Antibody Fv variants against a bacterial CoA-binding domain-containing protein

Target sequence: MDLKEIMQYDNFVVAGDTLNEEKYAYKIKHELIDNGYKVYSVGKELKSLNDIEEEVDILDLCINPPAGLKLLKENKKKFKGVIIQPGAGSEEITKFLDENNYNYMDGCLLVGIRLYPKNVTKMYKK

Starting Fv, with the heavy chain (HC) and light chain (LC) each numbered sequentially: VH: QVQLVQSGAEVKKPGSSVKVSCKASGGTLDLDIISWVRQAPGQGLEWMGGIFPLFDFTNYAQKFQGRVTITADESTSTAYMELSSLRSEDTAVYYCARRLGTTSSGAMDVWGKGTTVTVSS VL: QSVLTQPPSVSAAPGQKVTISCSGSSSNIGSYGVSWYQQLPGTAPKLLIYDNKKRPSGIPDRFSGSKSGTSATLGITGLQTGDEADYYCGTLDDSGSDTFVFGGGTKLTVL

Predicted structure:
Amino acid sequence: MDLKEIMQYDNFVVAGDTLNEEKYAYKIKHELIDNGYKVYSVGKELKSLNDIEEEVDILDLCINPPAGLKLLKENKKKFKGVIIQPGAGSEEITKFLDENNYNYMDGCLLVGIRLYPKNVTKMYKK
Amino acid sequence: QVQLVQSGAEVKKPGSSVKVSCKASGGTLDLDIISWVRQAPGQGLEWMGGIFPLFDFTNYAQKFQGRVTITADESTSTAYMELSSLRSEDTAVYYCARRLGTTSSGAMDVWGKGTTVTVSS
Amino acid sequence: QSVLTQPPSVSAAPGQKVTISCSGSSSNIGSYGVSWYQQLPGTAPKLLIYDNKKRPSGIPDRFSGSKSGTSATLGITGLQTGDEADYYCGTLDDSGSDTFVFGGGTKLTVL
């Protein structure tokens, strides 16, 4: 699973502090919204991944590793993939994802937004 | 391999500003987080702040908030650190360093050689 | 005072083993991977260990790292006179994903 594949999906969950504008989770949330993606925020806004009633595609882990692992262990939603932001990963997280057959990658979602812009593709289809 | 080439030593008077440059070669600056770290004579390492040039996102250590400005020019692959209202306590070697963007440690794997800034009357 | 606490100095004879501790909190070492840096006199810091225990290419295996709870340890075996340097631990801190903190440094003397 790579950034090009991830950016083809529409429904993102950002796990992290999406309320503090100094945090990368906030920046990722707003960059996704500004580029036409649907975003659900878990951590400071929603408390659990299971609080999302809608279908989701990509989980973005942008939270400290112990908290991210806890969210993953409690999760009952089916994700197409997980992207782990710099600083959000651990050996325990990758072991859990492997054991539970998740598709995942380490990467910066902001790079994906810039390299694979959704709005340019939409413009050409019209 | 990425190398970070810093600007030369500077001698400054109290109350003035200094702007140190850090040019990346052999890689792309816009995909890396560049940190600035200083070291006063006989003292330890002190993280000052960093920049993610792709989005011009900056973050500063609380101690330097309001005096430090970190910028980048993607077209020249160069990051800059400007420290204003200089005091004698700002005499130090100033390093730029690249953070590994894919590790949990935020490790700084490539370092510039440092820029000595001396603040004296 | 540094956010991460290191002993100010350690010493051992050539060929011996030494450990350098780094103590933090749940907001830093307890949550994030630890890195270690060697600074030889008059030079820039050099990365020795990242992600608690991983060595960059070119770092010999006599340098090792570990983490338990909110503490990390750098181990050096087969001490050489060229190992005399200052050693720093560092990691991310929960005050922001972009915030990085260093320990106060440890001077290693090889007697």
């Amino acid at each position: 699973m790579d950034l090009k594949e991830i950016m083809q999906y529409d429904n993102f969950v950002v796990a992290g502090d999406t309320l503090n504008e100094e945090k990368y989770a906030y920046k990722i949330k707003h960059e996704l919204i500004d580029n036409g993606y649907k975003v659900y925020s878990v951590g400071k806004e929603l408390k659990s991944l299971n609080d999302i009633e809608e279908e989701v595609d990509i989980l973005d882990l942008c939270i400290n590793p112990p908290a991210g692992l806890k969210l993953l262990k409690e999760n009952k939603k089916k994700f197409k993939g997980v992207i782990i932001q710099p600083g959000a990963g651990s050996e325990e997280i990758t072991k859990f994802l492997d054991e539970n057959n998740y598709n995942y990658m380490d990467g910066c979602l902001l790079v994906g937004i810039r390299l694979y812009p959704k709005n340019v593709t939409k413009m050409y289809k019209k | 391999q990425v190398q970070l080439v810093q600007s030369g030593a500077e001698v400054k008077k109290p109350g003035s500003s200094v702007k140190v440059s850090c040019k990346a070669s052999g890689g792309t600056l816009d995909l890396d987080i560049i940190s600035w770290v200083r070291q006063a004579p006989g003292q330890g390492l002190e993280w000052m702040g960093g920049i993610f040039p792709l989005f011009d996102f900056t973050n500063y250590a609380q101690k330097f908030q309001g005096r430090v400005t970190i910028t980048a020019d993607e077209s020249t692959s160069t990051a800059y650190m400007e420290l204003s209202s200089l005091r004698s306590e700002d005499t130090a070697v100033y390093y730029c360093a690249r953070r590994l963007g894919t590790t949990s440690s935020g490790a700084m794997d490539v370092w510039g050689k440092g820029t000595t800034v001396t603040v004296s009357s | 005072q540094s956010v991460l606490t290191q002993p100010p100095s350690v010493s051992a004879a050539p060929g011996q083993k030494v450990t350098i501790s780094c103590s933090g909190s749940s907001s830093n070492i307890g949550s994030y991977g630890v890195s270690w840096y060697q600074q030889l006199p008059g030079t820039a810091p050099k990365l020795l260990i990242y992600d608690n225990k991983k060595r960059p290419s070119g770092i010999p295996d006599r340098f090792s790292g570990s983490k338990s709870g909110t503490s990390a340890t750098l181990g050096i075996t087969g001490l050489q006179t060229g190992d005399e340097a200052d050693y720093y631990c560092g990691t991310l801190d929960d005050s922001g994903s972009d915030t990085f903190v260093f320990g106060g440094g440890t001077k290693l003397t090889v007697l």

All structures and binding effects here came from a model's predictions, and none was measured.

Trial 1 made HC G101L and LC S31G in the starting design. G101, in CDR-H3, grazed target P86, while S31, in CDR-L1, rested on target P66. Predicted affinity was far lower. The model could not place the variant reliably, so added bulk and a loosened loop were both possible causes.

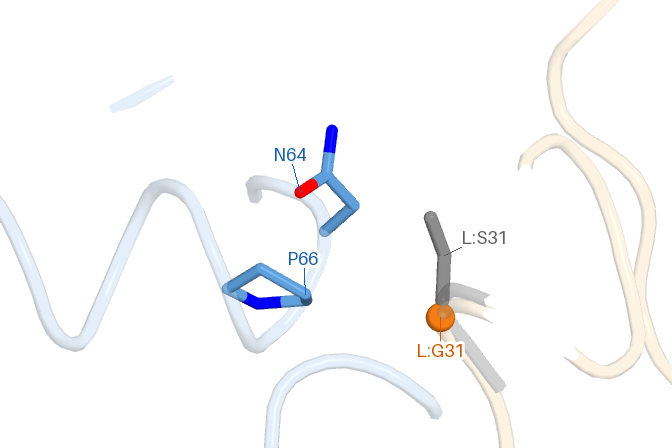
LC S31G near target N64 and P66, with the old side chain gray, the new one orange and target residues blue. Each close-up shows one of several predicted models, with close polar atoms joined by dashes; the text goes by what most predictions agree on, which may be fewer bonds.

Trial 2 tested HC T102N, at a CDR-H3 position with no consistent hold on the target. The variant ranked lower. Asparagine reached target D106, but HC F57 came off target L110. Threonine's branched side chain may have helped shape the loop.

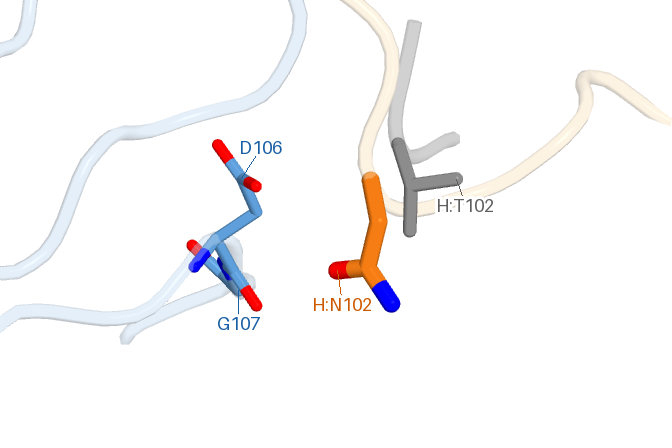
HC T102N beside target D106 and G107.

Trial 3 combined HC L54I/F57I in CDR-H2. L54 lay against target V111 and R114, with a backbone hydrogen bond to the latter, and F57 leaned on target K27 and L110. The modelled interaction got weaker. With the pose uncertain, neither swap could be singled out.

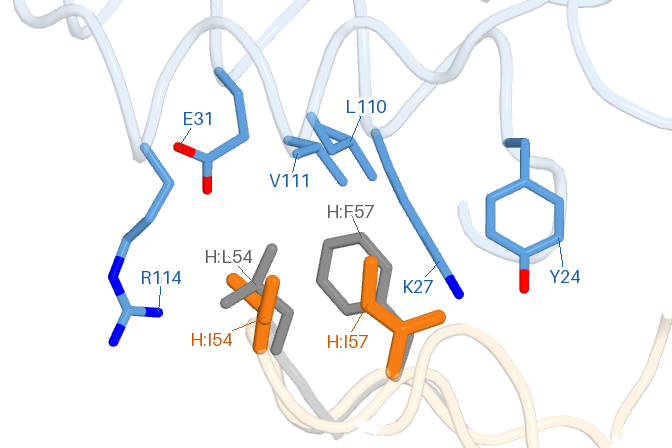
HC L54I/F57I with target Y24, K27, E31, L110, V111 and R114.

Trial 4 was HC F52I, replacing a CDR-H2 ring that sat among target Y24, C108 and L110. The Fv was much less likely to bind, by the model. No dependable pose emerged; in this version of the loop, isoleucine perhaps left too much space unfilled.

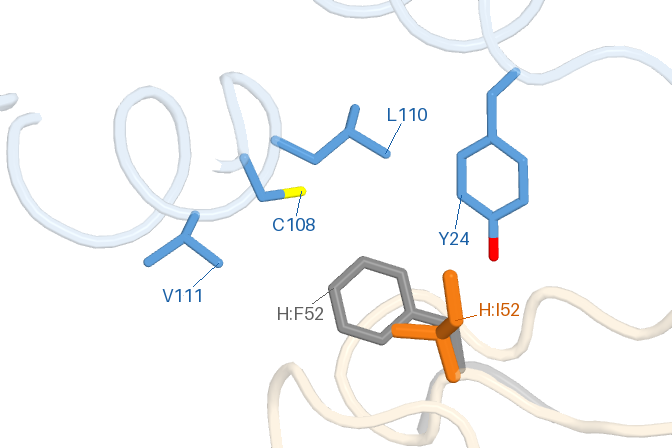
HC F52I, laid onto the earlier pose, with target Y24, C108, L110 and V111.

Trial 5 paired HC L31R/G101S. L31, in CDR-H1, contacted target V111, and G101 skimmed target P86. Predicted affinity was essentially unchanged, and the starting design remained the running best. Arginine only brushed target V111 and L115, and serine stayed at the edge of P86. HC F55 gained target K27, while HC F57 traded target L110 for E22 and K23, so gains and losses may have cancelled.

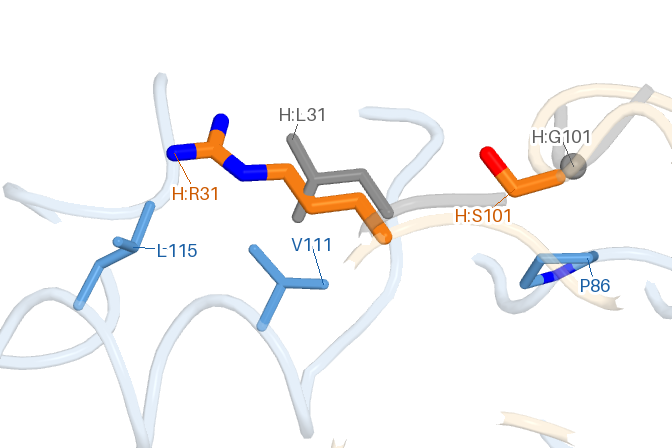
HC L31R/G101S with target P86, V111 and L115.

Trial 6 made HC F55W and LC K53H. F55, in CDR-H2, lay on target E31, L110 and R114, and K53, in CDR-L2, formed a salt bridge with target E91. The predicted effect was about neutral, and neither swap was kept. Tryptophan held the old contacts, added target K27 and hydrogen-bonded to the L110 backbone, though HC F57 lost L110. Histidine packed against E91 and hydrogen-bonded to it, plausibly standing in for the salt bridge.

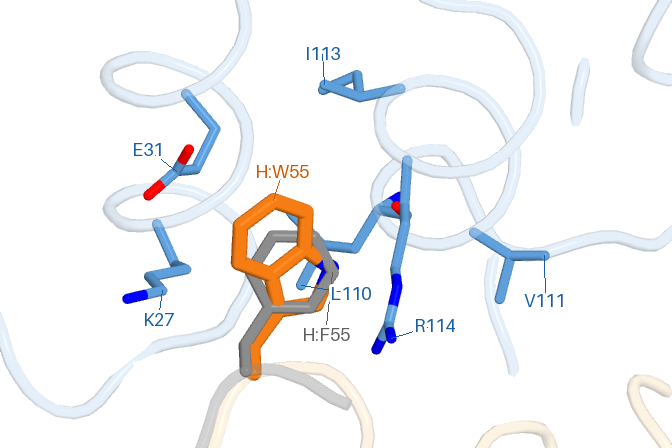
HC F55W with target K27, E31, L110, V111, I113 and R114.

Trial 7 tried HC F55A/F57W. F55 covered target E31, L110 and R114, and F57 met target K27 and L110. The design ranked higher and became the running best, carrying both swaps forward. Alanine retained only L110, while tryptophan spread over target K23, Y24 and K27, where a broad ring suited the tyrosine and the lysines' hydrocarbon stems.

The surrounding contacts shifted too. HC D56 made a backbone hydrogen bond with target K27, framework residue HC E74 formed a salt bridge with target R114, and HC F52 moved from target L110 to V111. HC L31 left V111, and HC T103 lost its backbone bond to target G87. Shrinking one ring may have made room for enlarging the other, but neither swap was tested alone.

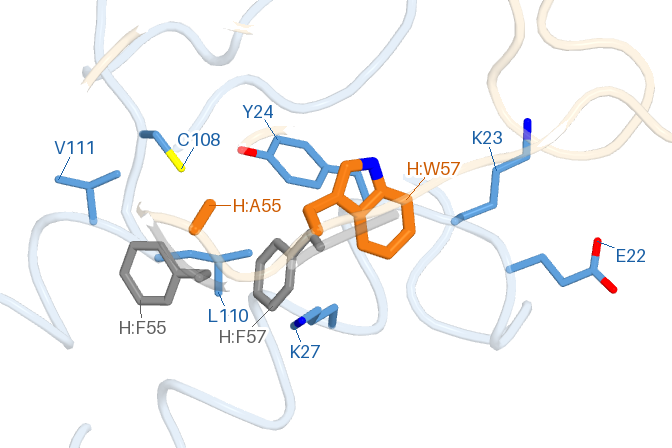
HC F55A/F57W, with the old binder laid onto the new pose, near target E22, K23, Y24, K27, C108, L110 and V111.

Trial 8 introduced HC T102D where threonine now grazed target D106. Predicted affinity was lower. Aspartate made similarly faint contact, while LC Y32 lost target G87 and LC K53 lost its salt bridge to target E91. Charge repulsion from D106 may have contributed, but neutral asparagine had also ranked lower, suggesting that threonine itself mattered.

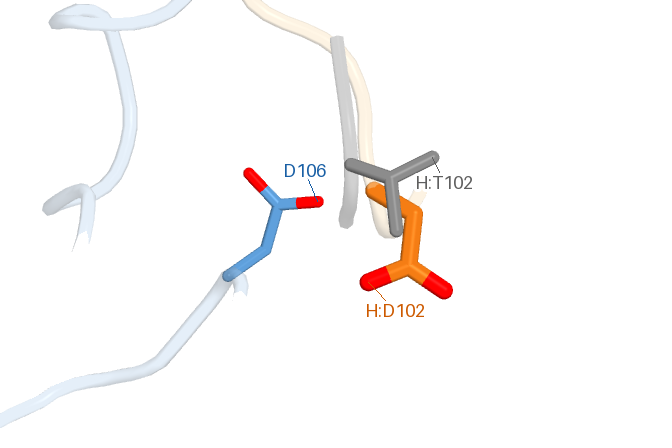
HC T102D next to target D106.

Trial 9 was LC D98S. This CDR-L3 aspartate formed a salt bridge with target K23 and a hydrogen bond to the backbone of target Y24. The predicted effect was negative. Serine made neither bond and only brushed K23, probably because it lacked the carboxylate's charge and reach.

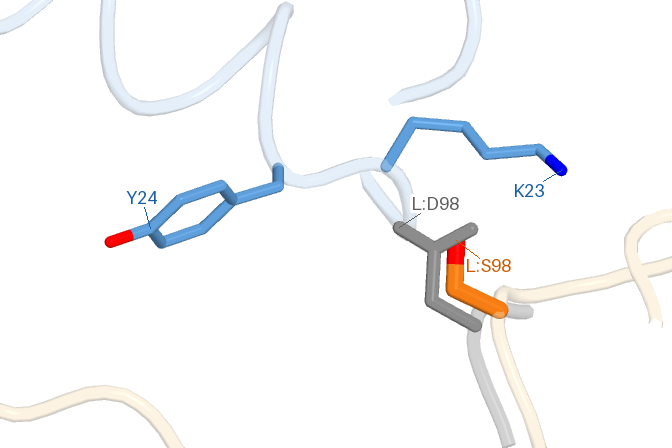
LC D98S with target K23 and Y24.

Trial 10 made HC L54Y, at the leucine lying on target V111 and R114 and bonded to R114 through its backbone. The modelled interaction got much weaker. Tyrosine kept the hydrogen bond but lost the packing. LC S31 also left target N64, and LC D98 lost its bond to target Y24, suggesting that a poorly fitting ring had shifted the whole Fv.

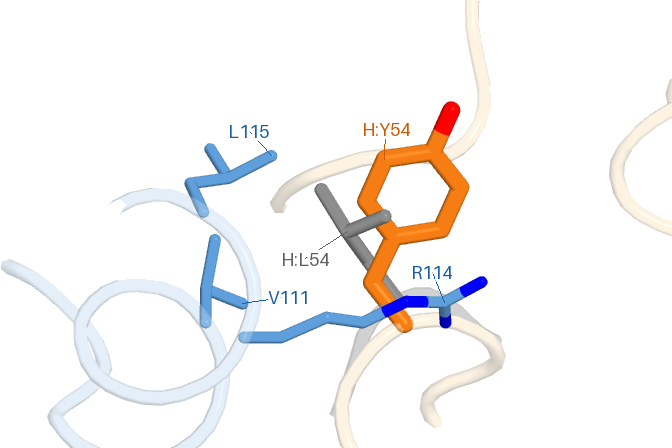
HC L54Y with target V111, R114 and L115.

Trial 11 tested HC L54W, replacing the same leucine against target V111 and R114. This variant was less likely to bind, by the model. Tryptophan preserved the old contacts and added target L115, so the contacts did not explain the drop.

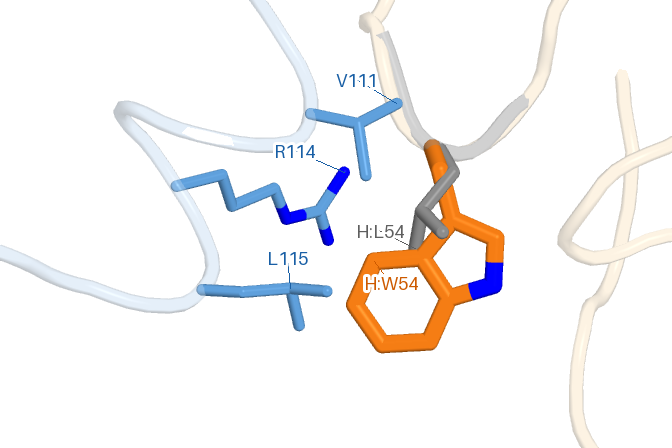
HC L54W with target V111, R114 and L115.

Trial 12 was LC D94L, at a CDR-L3 residue whose backbone hydrogen-bonded to target K23. The design ranked far lower. Its placement was too uncertain to read contacts from, but a hydrophobic side chain may have suited this polar region badly or disturbed the loop.

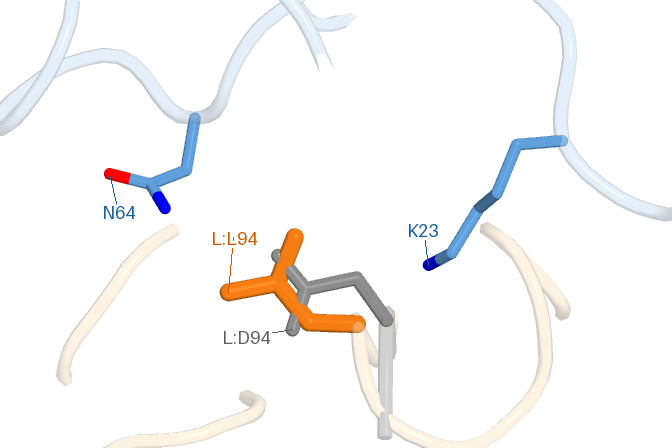
LC D94L, laid onto the earlier pose, with target K23 and N64.

Trial 13 joined HC L31I/S104V. L31 had no persistent target contact at this stage, and S104, in CDR-H3, lightly touched target G87 and G89. Predicted affinity fell. Isoleucine stayed clear of the target and valine settled on G89, which left the decline unexplained.

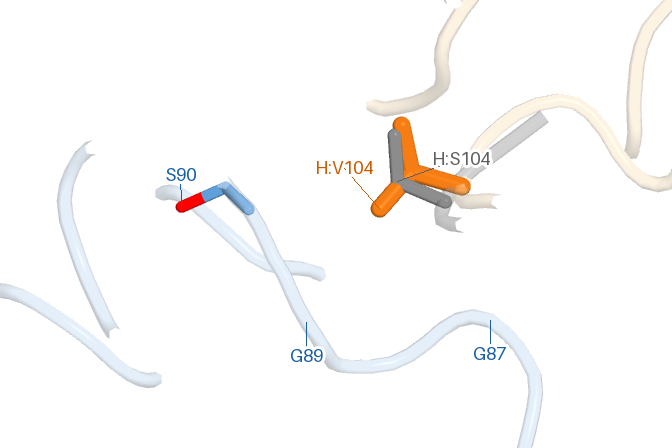
HC S104V with target G87, G89 and S90.

Trial 14 repeated HC F52I, now alongside HC A55 and W57, with the phenylalanine resting on target C108 and V111. The modelled interaction got stronger, and the swap was carried forward in the new running best. Isoleucine packed against target Y24 and C108, while HC D56 lost its bond to target K27. The same swap had ranked far lower in trial 4, so the remodelled CDR-H2 had presumably changed which shape fitted here.

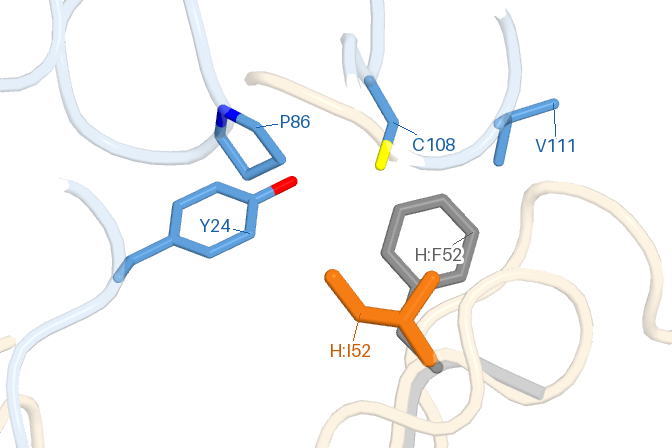
HC F52I with target Y24, P86, C108 and V111.

Trial 15 made HC L54I alone. Leucine contacted target V111 and kept its backbone bond to target R114. The predicted effect was strongly negative. Isoleucine retained both and added packing on target R114 and L115, but HC I52 came off target C108. Together with the tyrosine and tryptophan results, this suggested that leucine's particular shape seated the loop best.

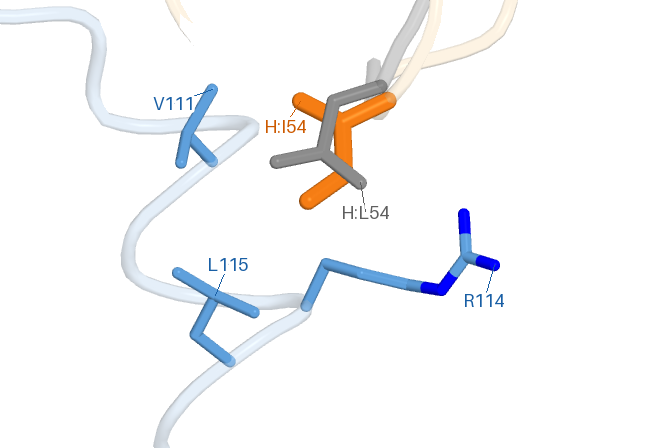
HC L54I with target V111, R114 and L115.

Trial 16 tried HC L100P, at a CDR-H3 position without a stable target contact. The variant ranked lower. Proline did not engage the target either, so any cost was probably indirect, perhaps from constraining the loop's backbone.

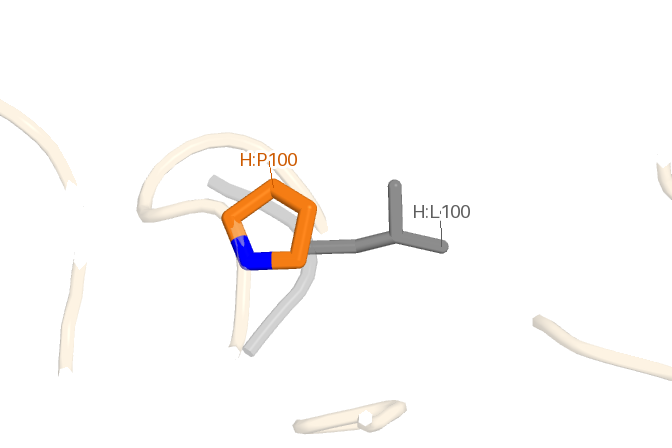
HC L100P, with no target residue close enough to draw.

Trial 17 combined HC T102N and LC S31G. T102 sat against target D106, and S31 against target N64. Predicted affinity was much lower. Asparagine still met D106, but glycine only skimmed target P65 and P66. LC G96 and D98 lost their bonds to target K23, and D98 its bond to the target Y24 backbone. That loosening of CDR-L3 could explain the fall, though it could not be assigned to either swap.

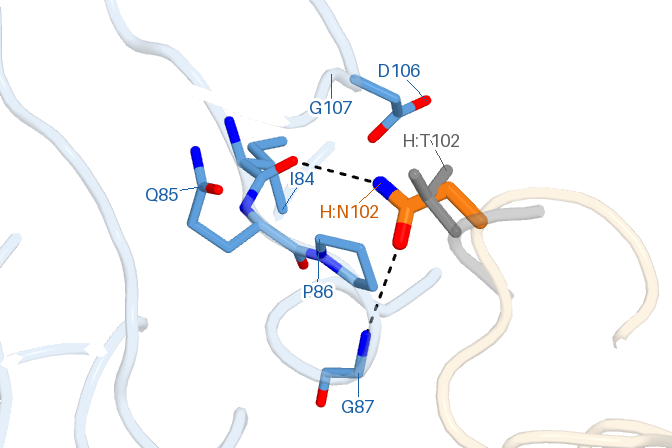
HC T102N with target I84, Q85, P86, G87, D106 and G107.

The best design overall came from trial 14 and carried HC F52I/F55A/F57W with an unchanged LC. It ranked far higher than the start, and its predicted interface was confident.

Final sequence: VH: QVQLVQSGAEVKKPGSSVKVSCKASGGTLDLDIISWVRQAPGQGLEWMGGIIPLADWTNYAQKFQGRVTITADESTSTAYMELSSLRSEDTAVYYCARRLGTTSSGAMDVWGKGTTVTVSS VL: QSVLTQPPSVSAAPGQKVTISCSGSSSNIGSYGVSWYQQLPGTAPKLLIYDNKKRPSGIPDRFSGSKSGTSATLGITGLQTGDEADYYCGTLDDSGSDTFVFGGGTKLTVL

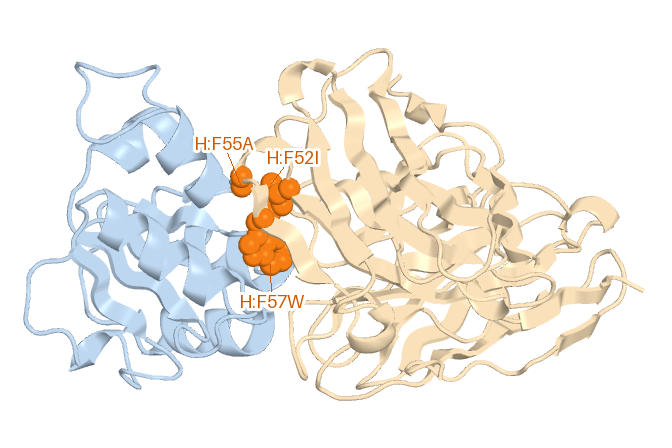
The final complex, with the target pale blue, the binder pale orange and side chains that differ from the start as orange spheres.

The predictions favored a closely fitted hydrophobic CDR-H2 over target Y24, K27, C108, L110 and V111. That meant a broad aromatic at HC 57 paired with a small residue at HC 55, and isoleucine at HC 52 only once that pair was present. HC 54 was best left as leucine, on target V111 and with its backbone bonded to target R114, which also paired with HC E74.

On the polar side, the model favored aspartates at LC 94 and 98, in a loop that bonded to target K23, N64 and the Y24 backbone. Threonine was preferred at HC 102, against target D106. The final pose also placed LC S31 and Y32 at target N64, and LC K54 in a salt bridge with target E91.

The changes to avoid, by these predictions, were rings or isoleucine at HC 54, asparagine or aspartate at HC 102, proline at HC 100, and loss of either of those LC aspartates. Glycine at LC 31 was suspect, though never tested alone. Added contacts often came with a lower ranking, so the fit of the whole loop appeared to matter more than any extra packing.